# Substitutions at the interface between a nanobody and a bacterial peroxiredoxin

The target is a bacterial protein identified as a peroxiredoxin, possibly a single domain of it. The binder, a 125-residue nanobody, is modelled against a site made of β-strands, adjoining loops and a helix. No binding was measured, and all structures and effects described here are computational predictions.

Target sequence: MILGILVNSDKHLDDIVGLVKAAKDAGHGVKMFAMDDGTLLMEEICKQVGDGAEVAYCNHSAEPRGVKDVEGATSGSQYQNAVMVHDSDKVVVF

Starting nanobody: QVQLVESGGGSVQAGGSLRLSCVASGDTLSRYTVGWFRQAPGKEREGVAALGSGGSSTYYADSVKGRFTVSLDNAKNTVYLQMNSLKPEDTALYYCAAAPPFLLGYLKPGEYDYWGQGTQVTVSA

Co-folded model of the target and the binder:
């Protein structure tokens, strides 16, 4: 099973990280896309989850927020969101 | 630039097993989408299995589901294809390929940028 996680706000870091770890422990694939204020969490999420998720973020949201060059994440657009939604069996939004 | 070298091909009777290896140099495979492809004589190259970056997700062609398993060994910078319950229809030249993360078509050869030279698998009845 592939779990999709859309990160739209900057308020749920611990819940997001916990969900990724729980999904990986249960043997699930994890894809993540961040947009809007969710892009503010990208560095810390990638630091804490490592290879536990395939991660992308909206560059259009990230640029005005001073977020760039996040190690372990793909700088992208709504295209990566569409790929995530297409491939995921379930999608959860934060 | 990543360079890919496949190995582990050979001849086996139907019902047998083989494990293919794809060793990478020049870059870290966990940063790539990695796919296994095959091409039989007179046929088009087709996707067999793929692994999302970091090994977080897997994709399989319907014809190999339940028989083939793709995996990543980060320490050896190597992706494996374990092939069980082999059939004569699995006879082909097998290729490893790499692409950036987030592909719409994980089993589409046109999505992949870097390719190995291939390793032959022959399955006799």
């Amino acid at each position: 099973m592939i779990l999709g996680i859309l990160v739209n706000s900057d308020k749920h870091l611990d819940d997001i990280v916990g969900l990724v770890k729980a999904a990986k422990d249960a043997g699930h694939g994890v894809k993540m896309f961040a947009m809007d204020d969710g892009t503010l969490l990208m560095e810390e999420i990638c630091k804490q989850v490592g290879d536990g998720a395939e991660v992308a973020y909206c560059n259009h949201s990230a640029e005005p927020r001073g977020v760039k060059d996040v190690e372990g994440a793909t700088s992208g657009s709504q295209y990566q969101n569409a790929v995530m939604v297409h491939d995921s069996d379930k999608v959860v939004v934060f | 630039q990543v360079q890919l070298v496949e190995s582990g091909g050979g001849s086996v009777q139907a019902g047998g097993s083989l494990r293919l290896s794809c060793v990478a140099s020049g870059d870290t495979l966990s940063r790539y989408t990695v796919g296994w492809f095959r091409q039989a004589p007179g046929k088009e190259r087709e996707g067999v299995a793929a692994l999302g970056s970091g090994g977080s997700s897997t994709y399989y062609a319907d014809s190999v589901k339940g028989r083939f398993t793709v995996s990543l060994d980060n320490a050896k910078n190597t992706v494996y294809l374990q092939m069980n319950s082999l059939k004569p229809e699995d006879t082909a030249l097998y290729y490893c390929a790499a692409a950036p993360p987030f592909l719409l078509g994980y089993l589409k050869p046109g999505e992949y940028d870097y390719w190995g030279q291939g390793t032959q698998v022959t399955v006799s009845a």

Numbering runs sequentially along each chain and follows no antibody scheme. Initially, the binder's CDR2 loop lies against target Ile2, Lys31, Ala53 and Glu54, while CDR3 reaches from the strands to helix residues Gln80, Val83 and His86. Each mutant is made from, and compared with, the best design so far, called the baseline.

## CDR2 and CDR3 on the target's strands

The S57P substitution replaces a CDR2 serine that only grazes target Lys31 and Glu54. Against the baseline, the mutant wins on predicted affinity, and S57P is carried forward. The proline rests against target Ile2, Gly29 and Lys31, while new hydrogen bonds join binder Ser56 to the target's Val30 backbone and the binder's Phe102 backbone to target Glu54. The ring probably supplies nonpolar surface while steadying the loop.

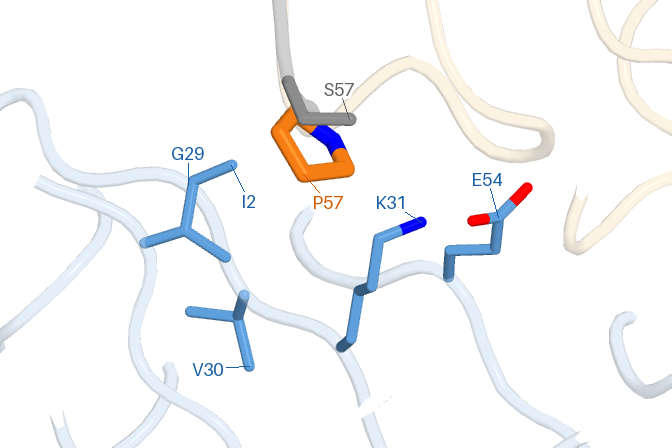
S57P beside target Ile2, Gly29, Val30, Lys31 and Glu54, with the old side chain gray, the new one orange and target residues blue. In every panel, a dashed line is a polar contact in that particular model; the description keeps to bonds found in a majority of the models.

F102Y adds a hydroxyl to a CDR3 ring lodged between target Glu54, Val55 and Ala56 on the strand and Gln80 and Val83 on the helix. The mutant is predicted to engage the target less tightly than the baseline does. Tyrosine keeps this packing and hydrogen-bonds to the target backbone at Met32 and Glu54 through Ala56, but its own backbone bond to Glu54 disappears. The new bonds may not repay the cost of burying a polar group.

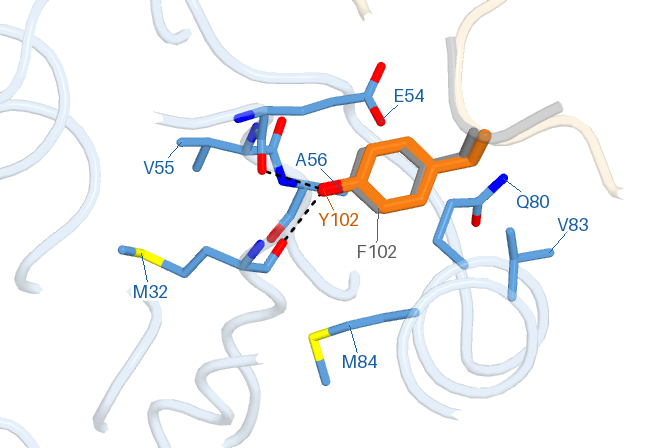
F102Y among target Met32, Glu54 to Ala56, Gln80 and Val83.

P101R replaces the neighbouring proline, which leans on target Thr74. The mutant's computed affinity is far lower than the baseline's. No reliable placement emerges, so contacts cannot explain the result, although proline may help shape CDR3.

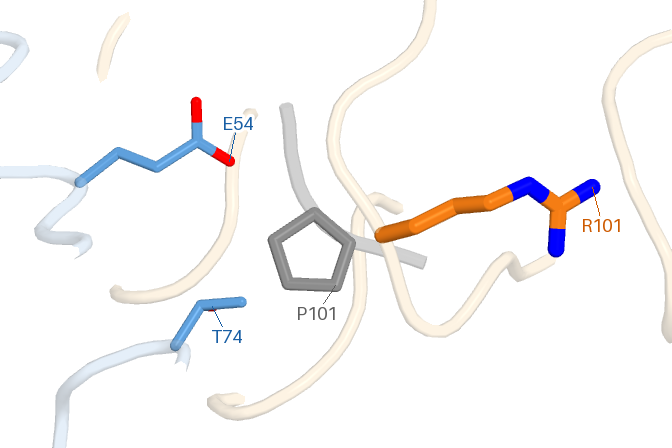
P101R superimposed on the baseline pose, near target Glu54 and Thr74.

S53N alters a CDR2 serine that sits against target Glu54 and hydrogen-bonds to it through both backbone and side chain. The predicted effect on binding is negative. Asparagine retains only the backbone bond, and the bonds gained with S57P are lost. Its longer amide probably fits less well than the hydroxyl.

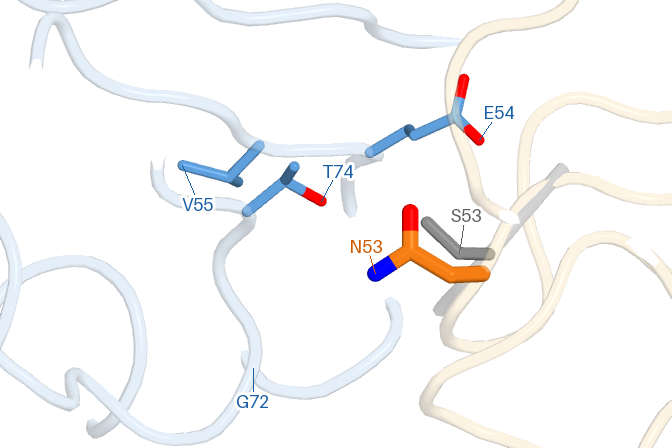
S53N with target Glu54, Val55, Gly72 and Thr74.

## The CDR2 turn and the target's Asp51 loop

G54D introduces an acid where the binder's glycine lightly brushes target Asp51, Gly52 and Ala53. Against the baseline, the mutant loses heavily on predicted affinity. Its position on the target is uncertain, but crowding is a plausible cause, perhaps compounded by nearby target acids.

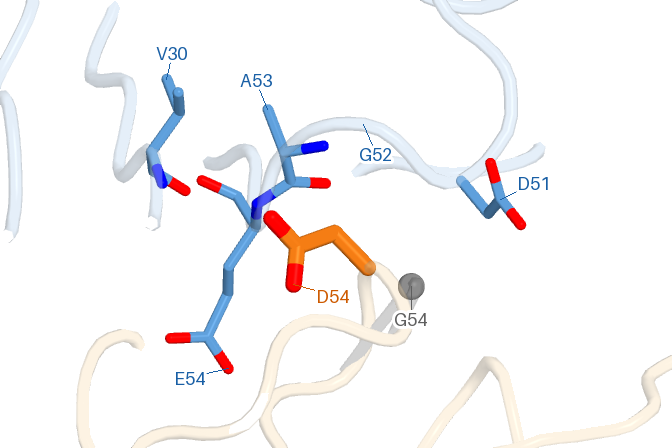
G54D overlaid on the baseline pose, beside target Asp51 to Glu54.

G54V puts an uncharged, branched side chain on the same glycine, facing the same loop. This binder is expected to engage the target far less tightly than the baseline does. It too cannot be placed reliably, which points to limited room or backbone geometry more than to charge.

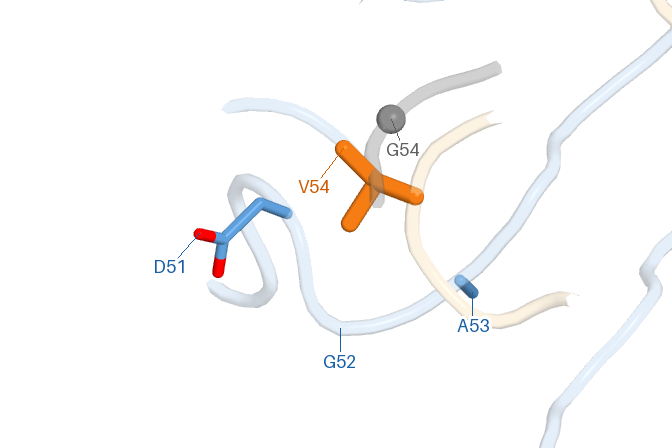
G54V beside target Asp51, Gly52 and Ala53.

S56G removes the binder hydroxyl that bonds to the backbone of target Val30. The mutant's modelled affinity is higher than the baseline's, and S56G joins S57P. Glycine itself makes little contact, but binder Gly54 now forms backbone-to-backbone hydrogen bonds with target Gly52 and Ala53, and the binder's framework Asn74 bonds to target Asp51. Binder Pro101 leaves target Thr74. The added backbone freedom probably lets the turn settle against the target loop.

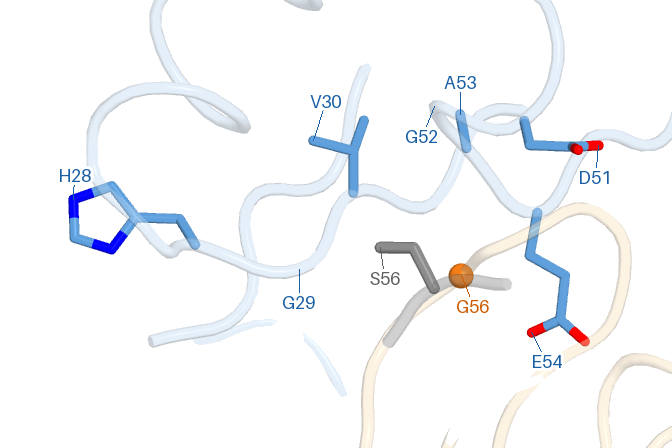
S56G with target His28 to Val30 and Asp51 to Glu54.

G54L places leucine at the binder glycine now paired with target Gly52 and Ala53. The predicted effect on binding is strongly negative. Leucine touches target Gly72, but the backbone pairing vanishes, as does the bond from binder Phe102 to target Glu54. As with aspartate and valine, a side chain seems to obstruct the turn's close approach.

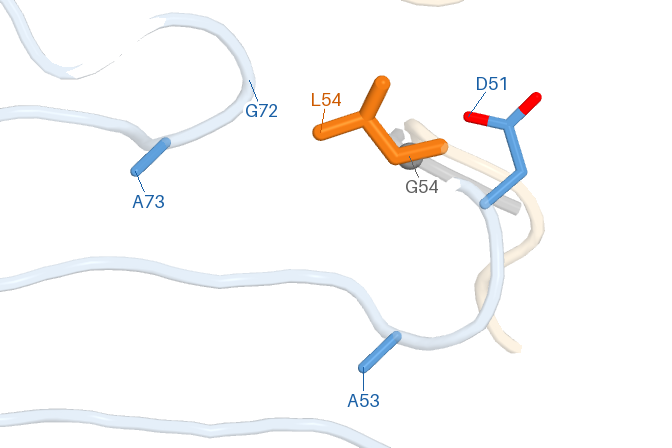
G54L with target Asp51, Ala53, Gly72 and Ala73.

G55N changes the binder's next glycine, which skims target Asp51, Gly52 and Ala53. Against the baseline, the mutant roughly ties on predicted affinity and is not retained. Asparagine contacts target Asp51 and hydrogen-bonds to it, a gain perhaps offset by lost hydration or flexibility.

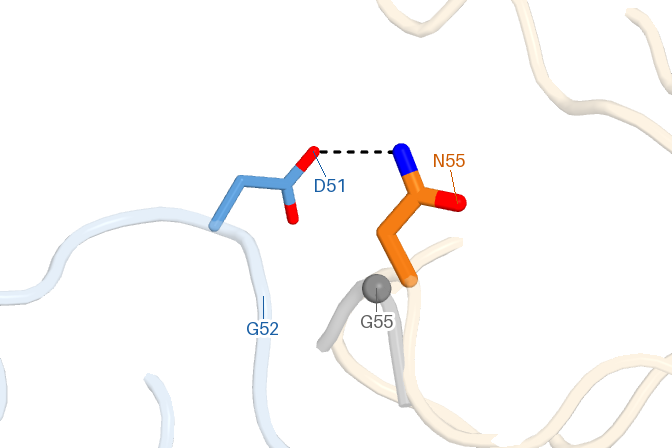
G55N beside target Asp51 and Gly52.

## CDR3 between strand and helix

Y106P replaces a CDR3 tyrosine that hydrogen-bonds to target Lys31 and Glu54. The mutant is predicted to engage the target more tightly than the baseline does, so the baseline becomes S56G/S57P/Y106P. The new proline has no persistent target contact, although binder Pro101 returns to target Thr74. The contacts hardly explain the gain, which may reflect a better-organized loop.

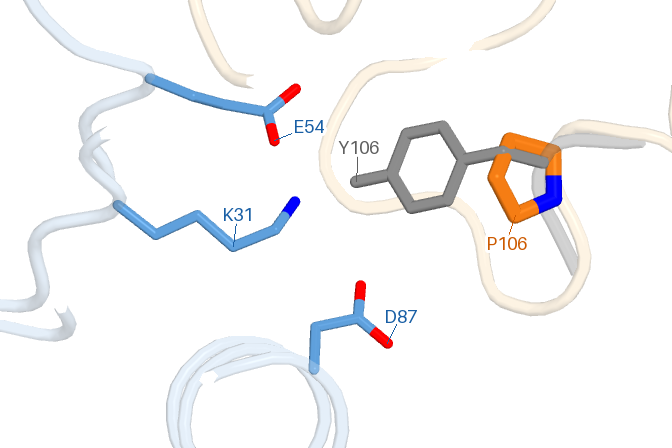
Y106P with target Lys31, Glu54 and Asp87.

L103Y enlarges a binder leucine in marginal contact with target Val83 and Asp87. Computed affinity is far lower than the baseline's. Tyrosine lies against target Tyr79 instead, a change that does not by itself account for so large a loss.

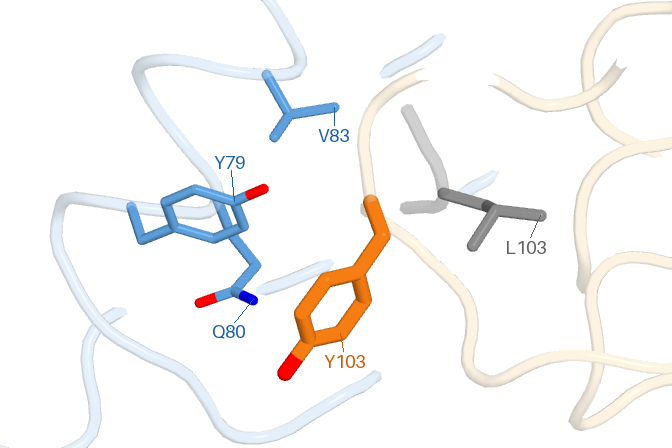
L103Y beside target Tyr79, Gln80 and Val83.

F102V substitutes a small branched side chain for the binder ring that bridges the target's Glu54 strand and its helix. The modelled effect on binding is strongly negative. No dependable complex emerges, and valine is probably too short to span the gap.

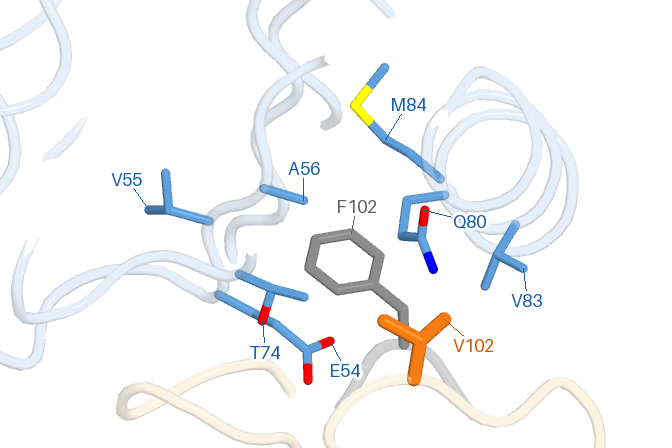
F102V laid onto the baseline pose, among target Glu54 to Ala56, Gln80 and Val83.

## The flanks of the CDR2 turn

P57T replaces the binder proline that now covers target Ile2, Gly29, Val30 and Lys31. Against the baseline, the mutant loses by a wide margin on predicted affinity. Threonine bonds to target Glu54, and binder Gly56 pairs with the target's Val30 backbone. However, packing against Val30 is lost, along with the bond from binder Gly54 to target Ala53. Proline's constraint on the turn seems to outweigh the added polar contacts.

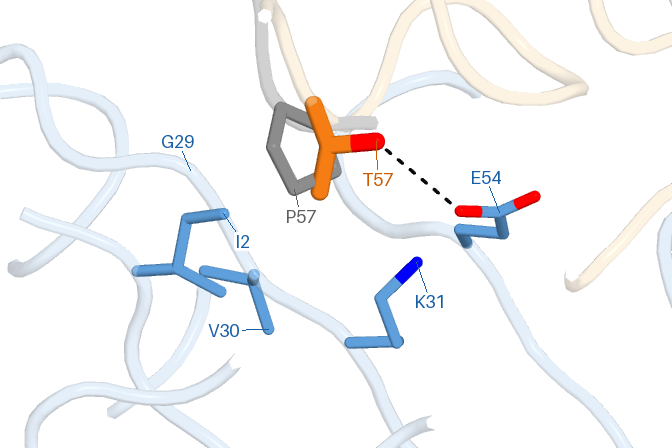
P57T with target Ile2, Gly29 to Lys31 and Glu54.

S53K puts a positive charge in place of the binder serine bonded to target Glu54. The mutant is expected to engage the target far less tightly than the baseline does. Lysine touches Glu54 without a salt bridge or hydrogen bond, binder Gly54 loses its bond to target Ala53, and binder Pro57 withdraws from target Val30. Fit appears to matter more here than complementary charge.

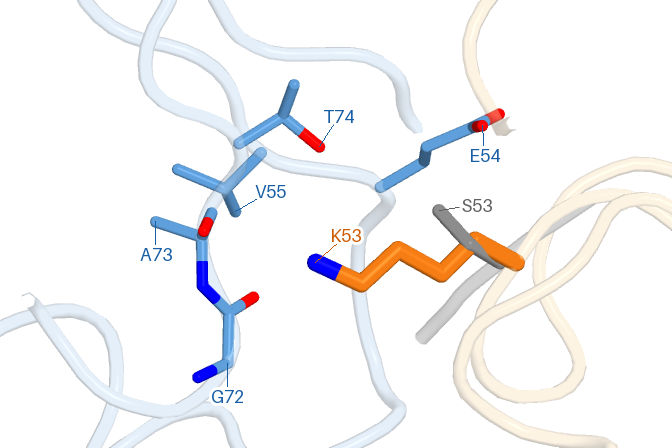
S53K with target Glu54, Val55 and Gly72 to Thr74.

P57L exchanges the proline over target Ile2 and Gly29 to Lys31 for a larger nonpolar residue. Modelled affinity is far lower than the baseline's. Leucine keeps those contacts except Val30, but binder Ser53, Gly54 and Tyr59 all lose interactions. Taken with serine and threonine, this suggests that proline's backbone geometry matters beyond its hydrophobicity.

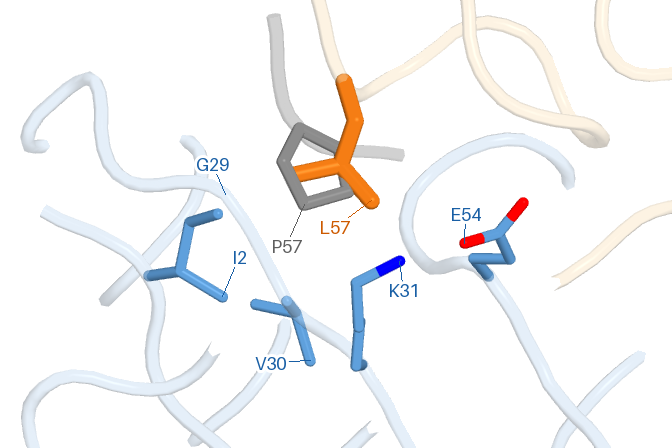
P57L with target Ile2, Gly29 to Lys31 and Glu54.

## Side chains along the target's Glu54 strand

S53Y replaces the binder's small hydroxyl partner of target Glu54 with a phenol. The predicted effect on binding is strongly negative. Tyrosine keeps the backbone bond and reaches target Gly72 and Ala73, bonding to the latter's backbone. Like asparagine and lysine, however, it forfeits the side-chain bond to Glu54. Binder Gly54 also loses its bond to target Ala53, suggesting that bulk displaces the turn.

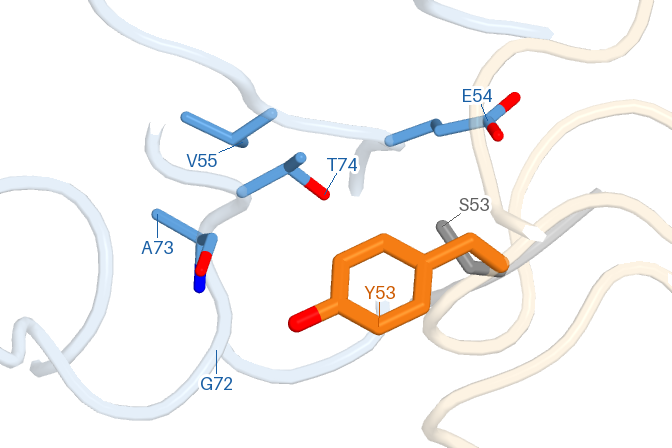
S53Y with target Glu54, Val55 and Gly72 to Thr74.

F102K introduces a flexible cation where the binder's ring meets target Glu54 to Ala56, Gln80 and Val83. Against the baseline, the mutant loses heavily on computed affinity. No trustworthy pose is obtained. Despite the nearby glutamate, this largely nonpolar niche probably disfavors a charge.

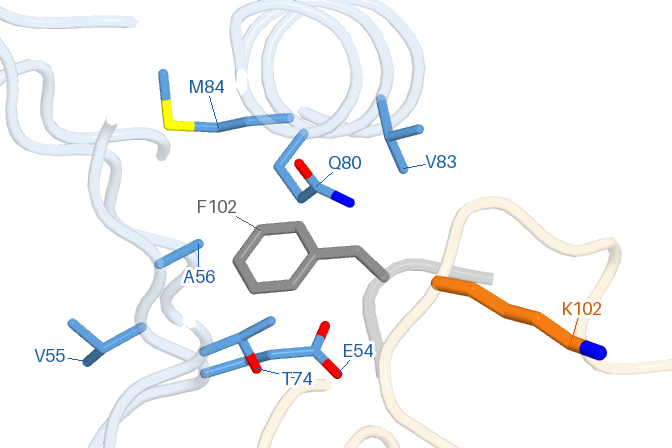
F102K superimposed on the baseline pose, among target Glu54 to Ala56, Gln80 and Val83.

F102R places a flat, charged guanidinium group at the same ring position between strand and helix. The mutant is predicted to engage the target far less tightly than the baseline does. Its placement is also unresolved, and the series suggests that planarity cannot replace a nonpolar aromatic ring.

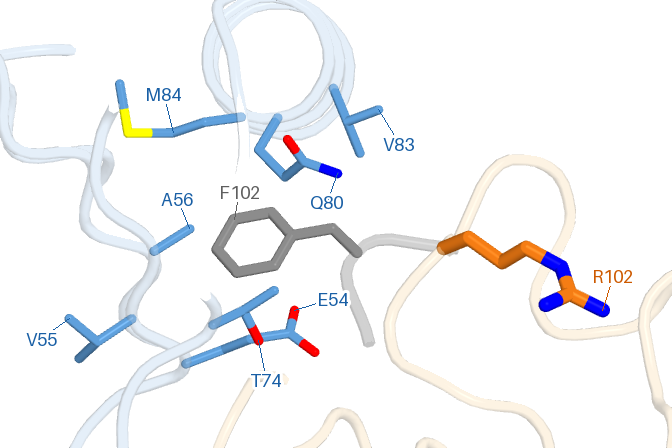
F102R overlaid on the baseline pose, among target Glu54 to Ala56, Gln80 and Val83.

## The interface as a whole

The best design is S56G/S57P/Y106P. It is predicted to bind far better than the starting nanobody, and its interface is modelled with confidence.

Final sequence: QVQLVESGGGSVQAGGSLRLSCVASGDTLSRYTVGWFRQAPGKEREGVAALGSGGGPTYYADSVKGRFTVSLDNAKNTVYLQMNSLKPEDTALYYCAAAPPFLLGPLKPGEYDYWGQGTQVTVSA

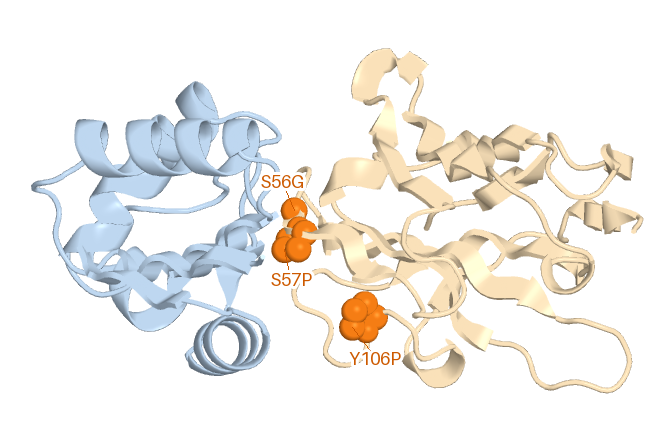
The final complex, with the target pale blue, the binder pale orange and the S56G/S57P/Y106P substitutions as orange spheres.

The predictions favor a compact CDR2 that meets the target's backbone closely. Binder position 53 wants a small hydroxyl for target Glu54, position 54 a glycine that pairs with target Gly52 and Ala53, position 56 another glycine, and position 57 a proline over target Ile2 and Gly29 to Lys31. In CDR3, they favor phenylalanine at 102 between strand and helix, flanked by Pro101 and Leu103, with proline at 106 probably shaping the loop.

Supporting contacts, untested by substitution, include a salt bridge from binder Arg31 to target Glu71, hydrogen bonds from binder Tyr59 and Asn74 to target Lys31 and Asp51 respectively, and binder Leu104 against target His86.

In the binder, the predictions disfavor larger residues at 53, side chains at 54, replacement of proline at 57, arginine at 101, tyrosine at 103, and smaller, more polar or charged residues at 102. Overall, they favor close backbone fit and nonpolar packing over additional side-chain hydrogen bonds.